The starting design was a 66-residue, three-helix minibinder set against cofilin, an actin-binding protein, from the fungal family Ajellomycetaceae. Every structure and binding effect described here was predicted by computer, and none was measured.

Target sequence: MSFGPYVQHFVDDLESVADRMRVSLLALGLRSANLKYIIFKISDDKKEIVVEESSKDTDYETFRTKLIEAKDSNGKPAPRYALYDGEFDLGSEGIRKKIIFISWVPSETPTFSSMIYATTRETLKNALNPHVSIHADDTDELEWKTLKEASVKK

Starting binder: SVKDKLQKMLDQFENGEVDIRELYEMFKKELEKLQKKYPPDSVYVKVFEDLISMAKEIIEEEEANQ

Predicted complex (target, then binder):
Amino acid sequence: MSFGPYVQHFVDDLESVADRMRVSLLALGLRSANLKYIIFKISDDKKEIVVEESSKDTDYETFRTKLIEAKDSNGKPAPRYALYDGEFDLGSEGIRKKIIFISWVPSETPTFSSMIYATTRETLKNALNPHVSIHADDTDELEWKTLKEASVKK
Amino acid sequence: SVKDKLQKMLDQFENGEVDIRELYEMFKKELEKLQKKYPPDSVYVKVFEDLISMAKEIIEEEEANQ
Repeated sequence: MSFGPYVQHFVDDLESVADRMRVSLLALGLRSANLKYIIFKISDDKKEIVVEESSKDTDYETFRTKLIEAKDSNGKPAPRYALYDGEFDLGSEGIRKKIIFISWVPSETPTFSSMIYATTRETLKNALNPHVSIHADDTDELEWKTLKEASVKK
Repeated sequence: SVKDKLQKMLDQFENGEVDIRELYEMFKKELEKLQKKYPPDSVYVKVFEDLISMAKEIIEEEEANQ
């Protein structure tokens, strides 16, 4: 499996295949509850998806802040992908766990960067096989209530 | 090649043909072969040491949660 055109350019060497294996292992770690979230970015040369951070920290606002405050090399708001282990208390219906894929592309993102993230999104999403997908360009779309509303109807 | 072997392992893992414990054993087996052929600071040895460490951590966390 490849992570789209950007990753396929590098697939012919050992490190590229190793990076793809690392993504698959991290995704398993999240499904096994070894991790709470993983944040990905597209490399500055636009040729590969890299893991920026993985964490066991269960505080959603810490995660949300890290995503919203992501910057490019010029210090401007920048896009990211994330995979989050959503856990929702539904009261009498019990606890629901959903693996949530987030595509964060803030509205001020330059057109070329936003297009690369949009075209790469489906390849990474399919490789990660989430239960729920959210595309957000506004901080309000990353509020916990929004994640819950997207996740609970399943 | 080492790359081709890792690609096959990746495909088998993503297709569900091998689980994390089987994958871990496959990594260890390949590392033993690579250690006979390459010095310990080679990219071949280092990559598989890293993958083994990641797989081991996942297995240990699963056992701790059971």

The binder's first and third helices flanked a largely hydrophobic helix of the target. From the first, L6, L10 and F13 covered target residues between V17 and L28. From the third, V47, L51, M54 and I58 ran along target A18, M21, L25 and their neighbours, while the middle helix added I20, L23 and F27. Binder K3, D50 and E61 formed salt bridges with target D12, R22 and K56, respectively. Each variant was built on the template, meaning the best design up to that point.

## Variant 1: Q7K+E62N

With Q7K+E62N, the binder likely ranked alongside the template. Binder Q7 had hydrogen-bonded to target R20. Lysine kept its contact with target V17 but replaced that bond with a positive charge close to the arginine. Binder N62 gained a hydrogen bond to target N34, which glutamate had only grazed. The effects may have cancelled, and neither change was kept.

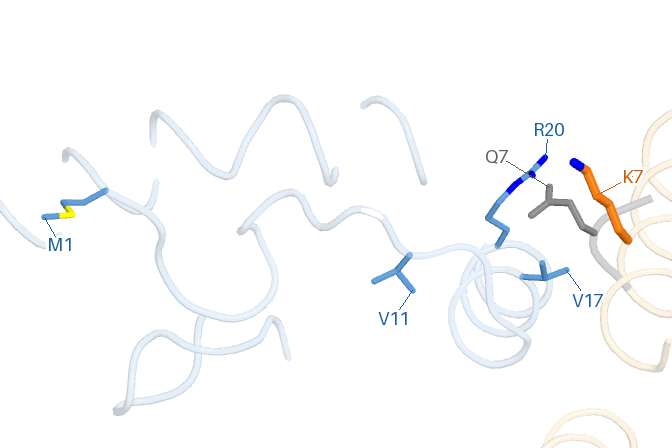
Q7K near target V17 and R20, with the old side chain gray, the new one orange and target residues blue. Dashes in these pictures mark polar contacts in a single prediction; the discussion ignores those that don't recur across predictions.

## Variant 2: E61D+E62I

Against the template, E61D+E62I likely won on binding by a wide margin. The shorter D61 preserved both the salt bridge to target K56 and the contact with N34. Isoleucine settled against target S32 and A33, where E62 had made little contact, and binder E57 also paired with K56, although I58 left target L28. The new nonpolar packing plausibly helped, but the changes were not tested apart. Both entered the template.

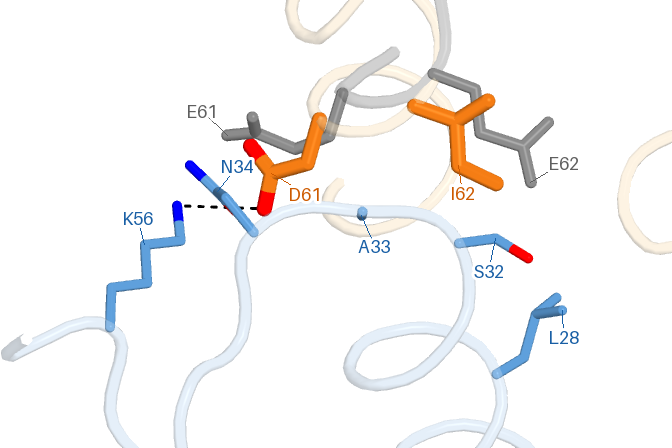
E61D+E62I with target L28, S32, A33, N34 and K56.

## Variant 3: I62M

Put simply, I62M was predicted to make the binder stick far less tightly. Methionine gave up isoleucine's contacts with target S32 and A33 and only brushed N34, and binder E57 lost its salt bridge. Both side chains are hydrophobic, so shape probably mattered: a compact, branched group seemed to sit better here than a long, flexible one. I62 stayed.

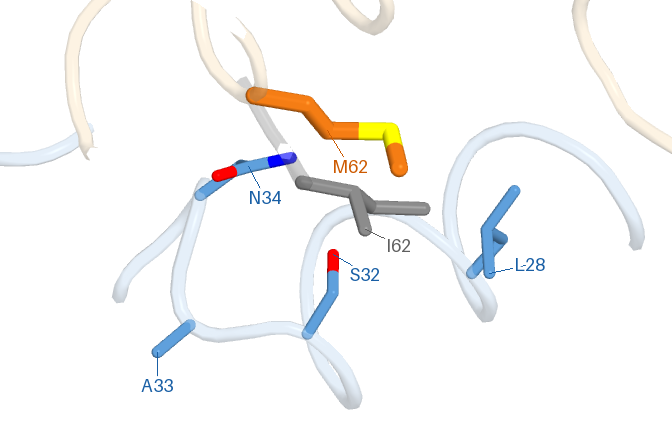
I62M with target L28, S32, A33 and N34.

## Variant 4: D50E

The next change was D50E, and the computed affinity fell sharply. Glutamate kept the salt bridge to target R22 and even added packing against it. Elsewhere, binder K3, E57 and I62 lost contacts with target D12, K56 and A33, respectively. The extra methylene may have nudged the whole binder, since the local contacts did not explain the loss. D50 was retained.

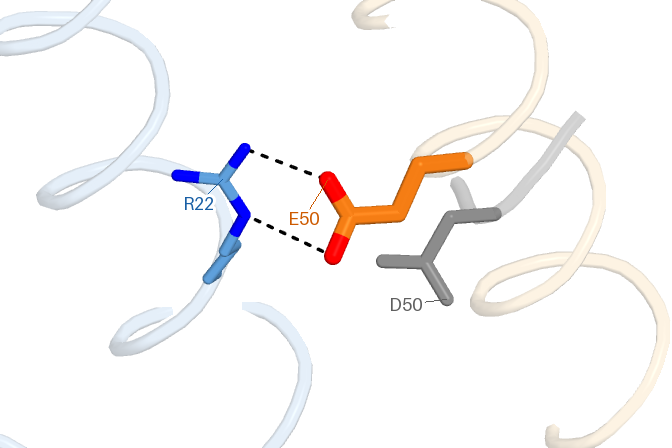
D50E beside target R22.

## Variant 5: M54L

Once M54L was introduced, the binder was predicted to bind more tightly. Leucine lay against the same target residues as methionine: R22, L25 and L26. The gain came even though binder D50 and E57 lost their salt bridges and D61 left target N34. Leucine favors helices and has less flexibility to surrender on binding, which may explain what the contacts did not. L54 joined the template.

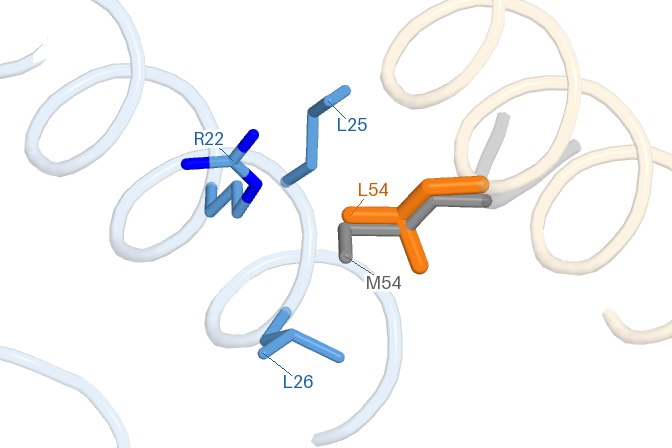
M54L with target R22, L25 and L26.

## Variant 6: I20M+F48N

When the binder carried I20M+F48N, its expected affinity dropped steeply. Binder I20 had rested on target L25 and L28, while F48 had scarcely reached target L14. The variant could not be placed reliably on the target, so its new contacts were unknown. Losing a branched contact or an aromatic group that might support the fold could each have hurt. Both changes were discarded.

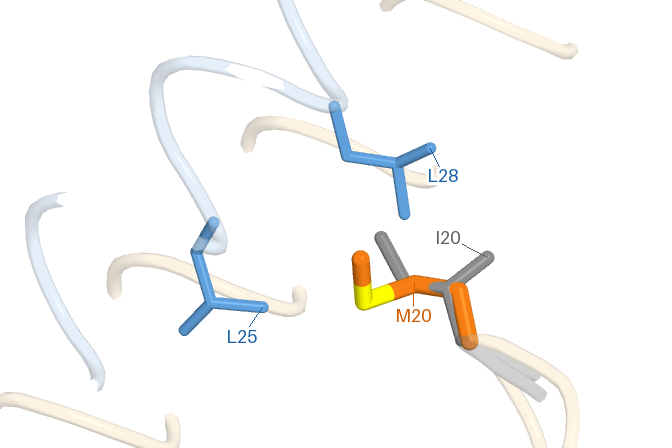
I20M with target L25 and L28.

## Variant 7: I58P+N65K

With I58P+N65K, the binder likely ranked far below the template. Proline touched target L28 in place of isoleucine's L25, and K65 hydrogen-bonded to the backbone of target S32, where asparagine had only skimmed A33 and N34. Binder D50 regained its salt bridge, but I20 and I62 lost contacts with the target leucines. Proline lacks the amide hydrogen a helix needs, making distortion of the third helix a reasonable suspect. The template stood.

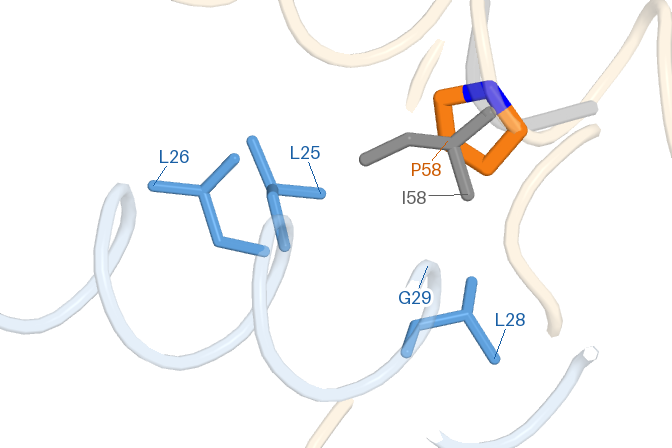
I58P with target L25, L26, L28 and G29.

## Variant 8: I58V+I62A

Against the template, I58V+I62A likely lost heavily on binding. Both changes removed carbon from the third helix. Valine barely reached target L25, and alanine abandoned the contacts I62 had made with target L28 and S32. Binder I20 also left L25. New contacts from binder D61 and N65 to target N34 apparently could not make up for the thinner hydrophobic cover, and both isoleucines stayed.

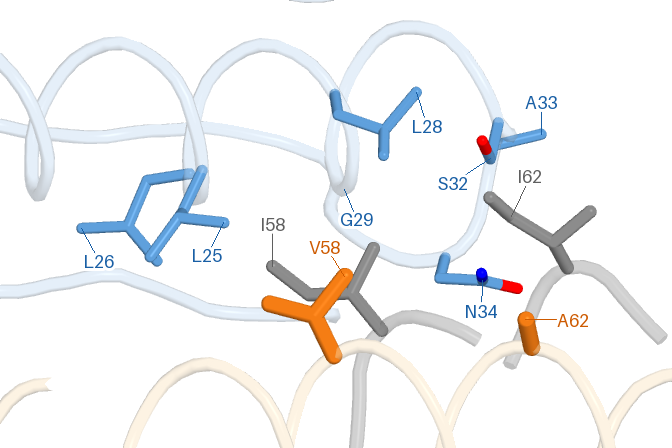
I58V+I62A with target L25, L28, G29, S32, A33 and N34.

## Variant 9: F13V+L23N

Put simply, F13V+L23N made the binder stick much less tightly in the prediction. The ring of binder F13 had spanned target S24, L25 and L28, and L23 had covered target M21. Their replacements made only glancing contacts, and binder E14 lost its hydrogen bond to S24. Shrinking one side chain and making the other polar probably left this greasy surface poorly covered, even with binder F27 now reaching L25. Neither change was kept.

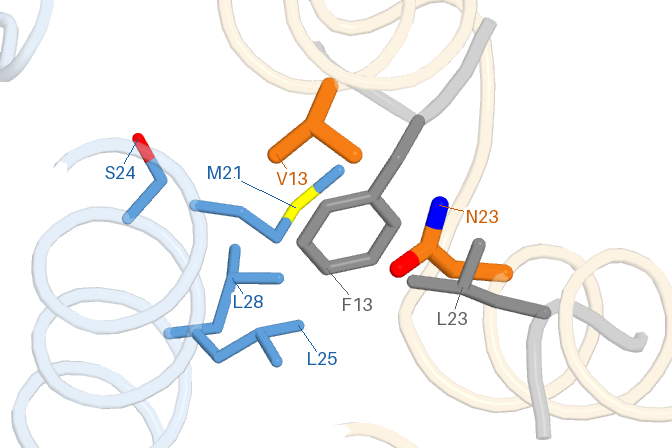
F13V+L23N with target M21, S24, L25 and L28.

## Variant 10: D61F+I62L

The binder was next modified with D61F+I62L, and its modelled affinity fell a long way. Phenylalanine found target L35 but could not form aspartate's salt bridge to K56. Leucine touched target A33 instead of L28 and S32, and distant binder L6 lost target L14, suggesting a shifted pose. Either the missing charge or the altered branching could have been responsible. The template was unchanged.

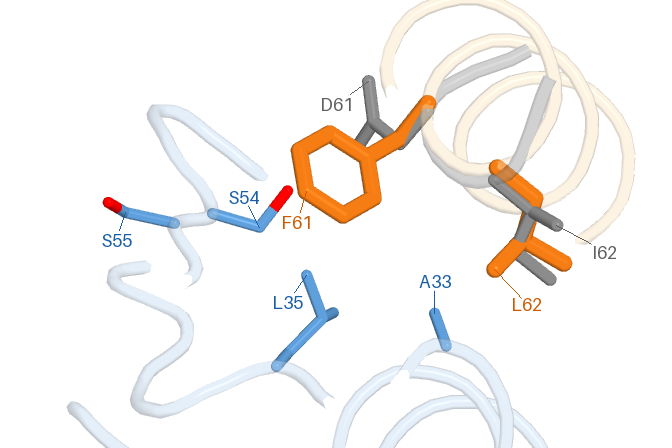
D61F+I62L with target A33, L35, S54 and S55, the old binder laid onto the new pose.

## Variant 11: I58V+I62M

Once I58V+I62M was in place, the binder was expected to bind far more loosely. V58 again only grazed target L25, and M62 made slight contact with target L28 and S32, where isoleucine had packed. Hydrogen bonds appeared from binder K3 to the backbone of target D12 and from N65 to target N34, without rescuing the variant. This agreed with the result for I62M alone and left valine's share uncertain. Both were rejected.

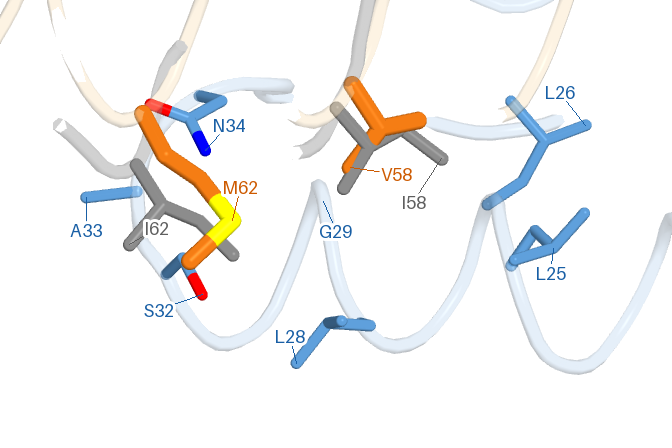
I58V+I62M with target L25, L28, G29, S32, A33 and N34.

## Variant 12: E14N+N65L

When the binder carried E14N+N65L, its predicted affinity rose. Binder N14 kept the hydrogen bond to target S24 without glutamate's charge or its additional packing. Near the binder's C-terminus, leucine lay against target A33, which asparagine had hardly reached. Extending the nonpolar surface beyond I62 may have helped, as may using a neutral partner for the serine, but the two could not be separated. Both were carried forward.

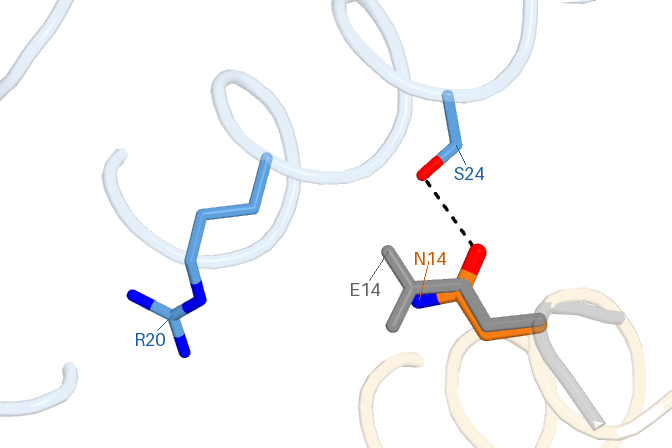
E14N with target R20 and S24.

## Variant 13: V43Y+L54R

With V43Y+L54R, the binder likely ranked a long way below the template. Tyrosine kept valine's contact with target E15, added a hydrogen bond to it and reached target L14. Arginine, however, lost leucine's contacts with target L25 and L26 and brought a positive charge next to target R22. Repulsion and lost packing at position 54 seemed the likelier cause, though tyrosine was not tested alone. Neither change survived.

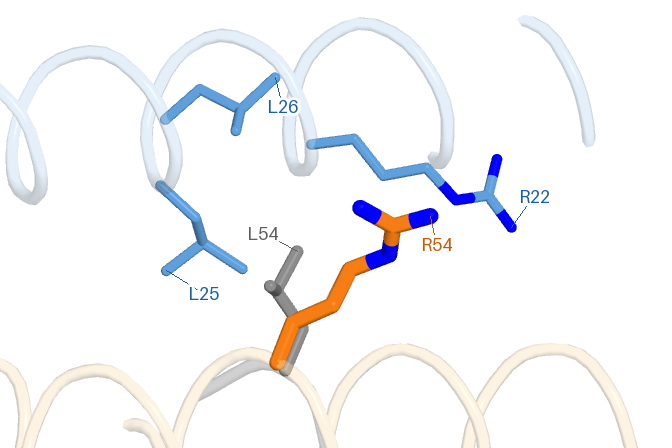
L54R with target R22, L25 and L26.

## Variant 14: D61S

Against the template, D61S likely lost on binding, and by a lot. Serine touched and hydrogen-bonded to target N34, but the salt bridge to target K56 disappeared. With no other change involved, this pointed to the value of an acidic side chain at position 61, which a neutral hydrogen bond apparently could not replace. D61 stayed.

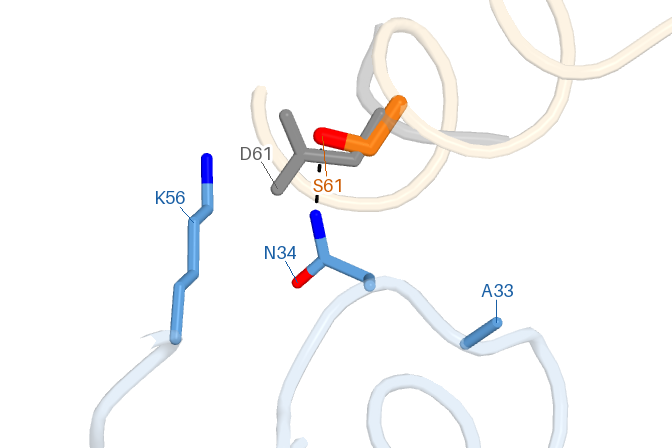
D61S with target A33, N34 and K56.

## Variant 15: M9R+V43L

Put simply, M9R+V43L was computed to make the binder stick far less tightly. Binder position 9 barely met target M21 with either side chain, and leucine lay against target E15 just as valine had. Binder D61 even gained a hydrogen bond to target N34. The contacts did not account for this result, although arginine beside a hydrophobic patch might have been costly. Both changes were dropped.

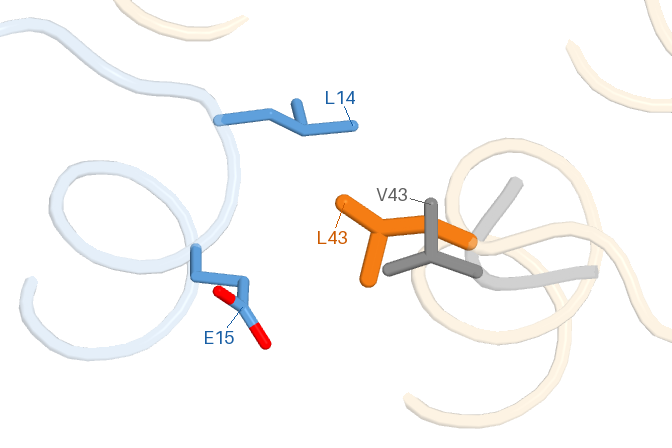
V43L with target L14 and E15.

## Variant 16: L54I+I62S

With the changes L54I+I62S, predicted affinity fell markedly. Isoleucine at binder position 54 kept leucine's contacts with target R22, L25 and L26. Serine traded the packing of I62 against target L28, S32 and A33 for a hydrogen bond to N34. Binder I58 and D61 gained contacts, but I20 and L65 lost theirs with target L25 and A33, respectively. Losing I62 fitted the earlier results, though L54I may also have contributed. The template was retained.

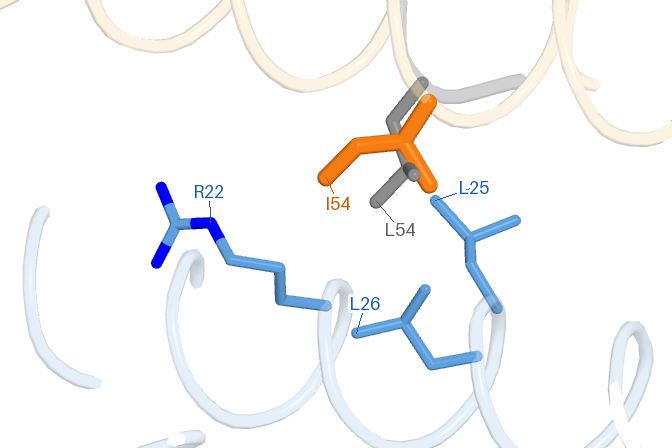
L54I with target R22, L25 and L26.

## What the predictions favor

The best design was variant 12, which combined E14N+M54L+E61D+E62I+N65L. It was predicted to bind far better than the start, with a confidently modelled interface.

Final binder: SVKDKLQKMLDQFNNGEVDIRELYEMFKKELEKLQKKYPPDSVYVKVFEDLISLAKEIIEDIEALQ

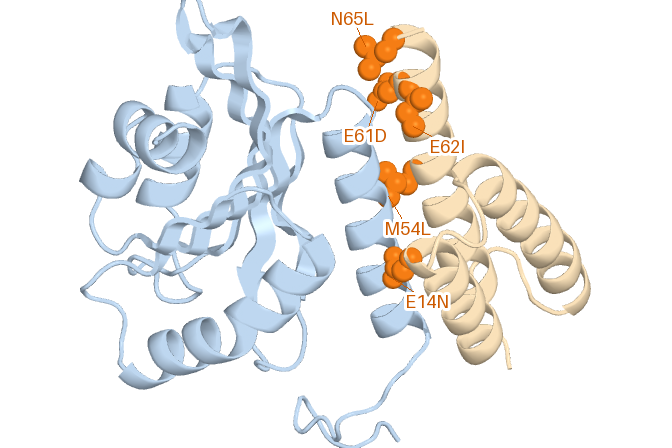
The final complex, with the target pale blue, the binder pale orange and side chains that differ from the start shown as orange spheres.

The predictions favored continuous hydrophobic cover along the target helix. Binder V2, L6, Y44 and V47 covered the end around target L14 and A18, and L10, L23, F27 and L51 surrounded M21. Binder F13, I20 and I58 covered the patch formed by target L25 and L28. Many of these were never varied, and the rest changed only in pairs, so their individual weights remained uncertain.

The clearest preferences lay on the binder's third helix: aspartate over glutamate at 50, leucine over methionine at 54, an acid at 61 facing target K56, and isoleucine at 62 against target L28, S32 and A33. Leucine at 65 and asparagine at 14, hydrogen-bonded to target S24, were favored as a pair.

The predictions argued against smaller or polar side chains over the hydrophobic patch, proline within the third helix, and positive charge beside target R22. Above all, they discouraged giving up the packing at binder position 62 or the salt bridge at 61 for a hydrogen bond to target N34.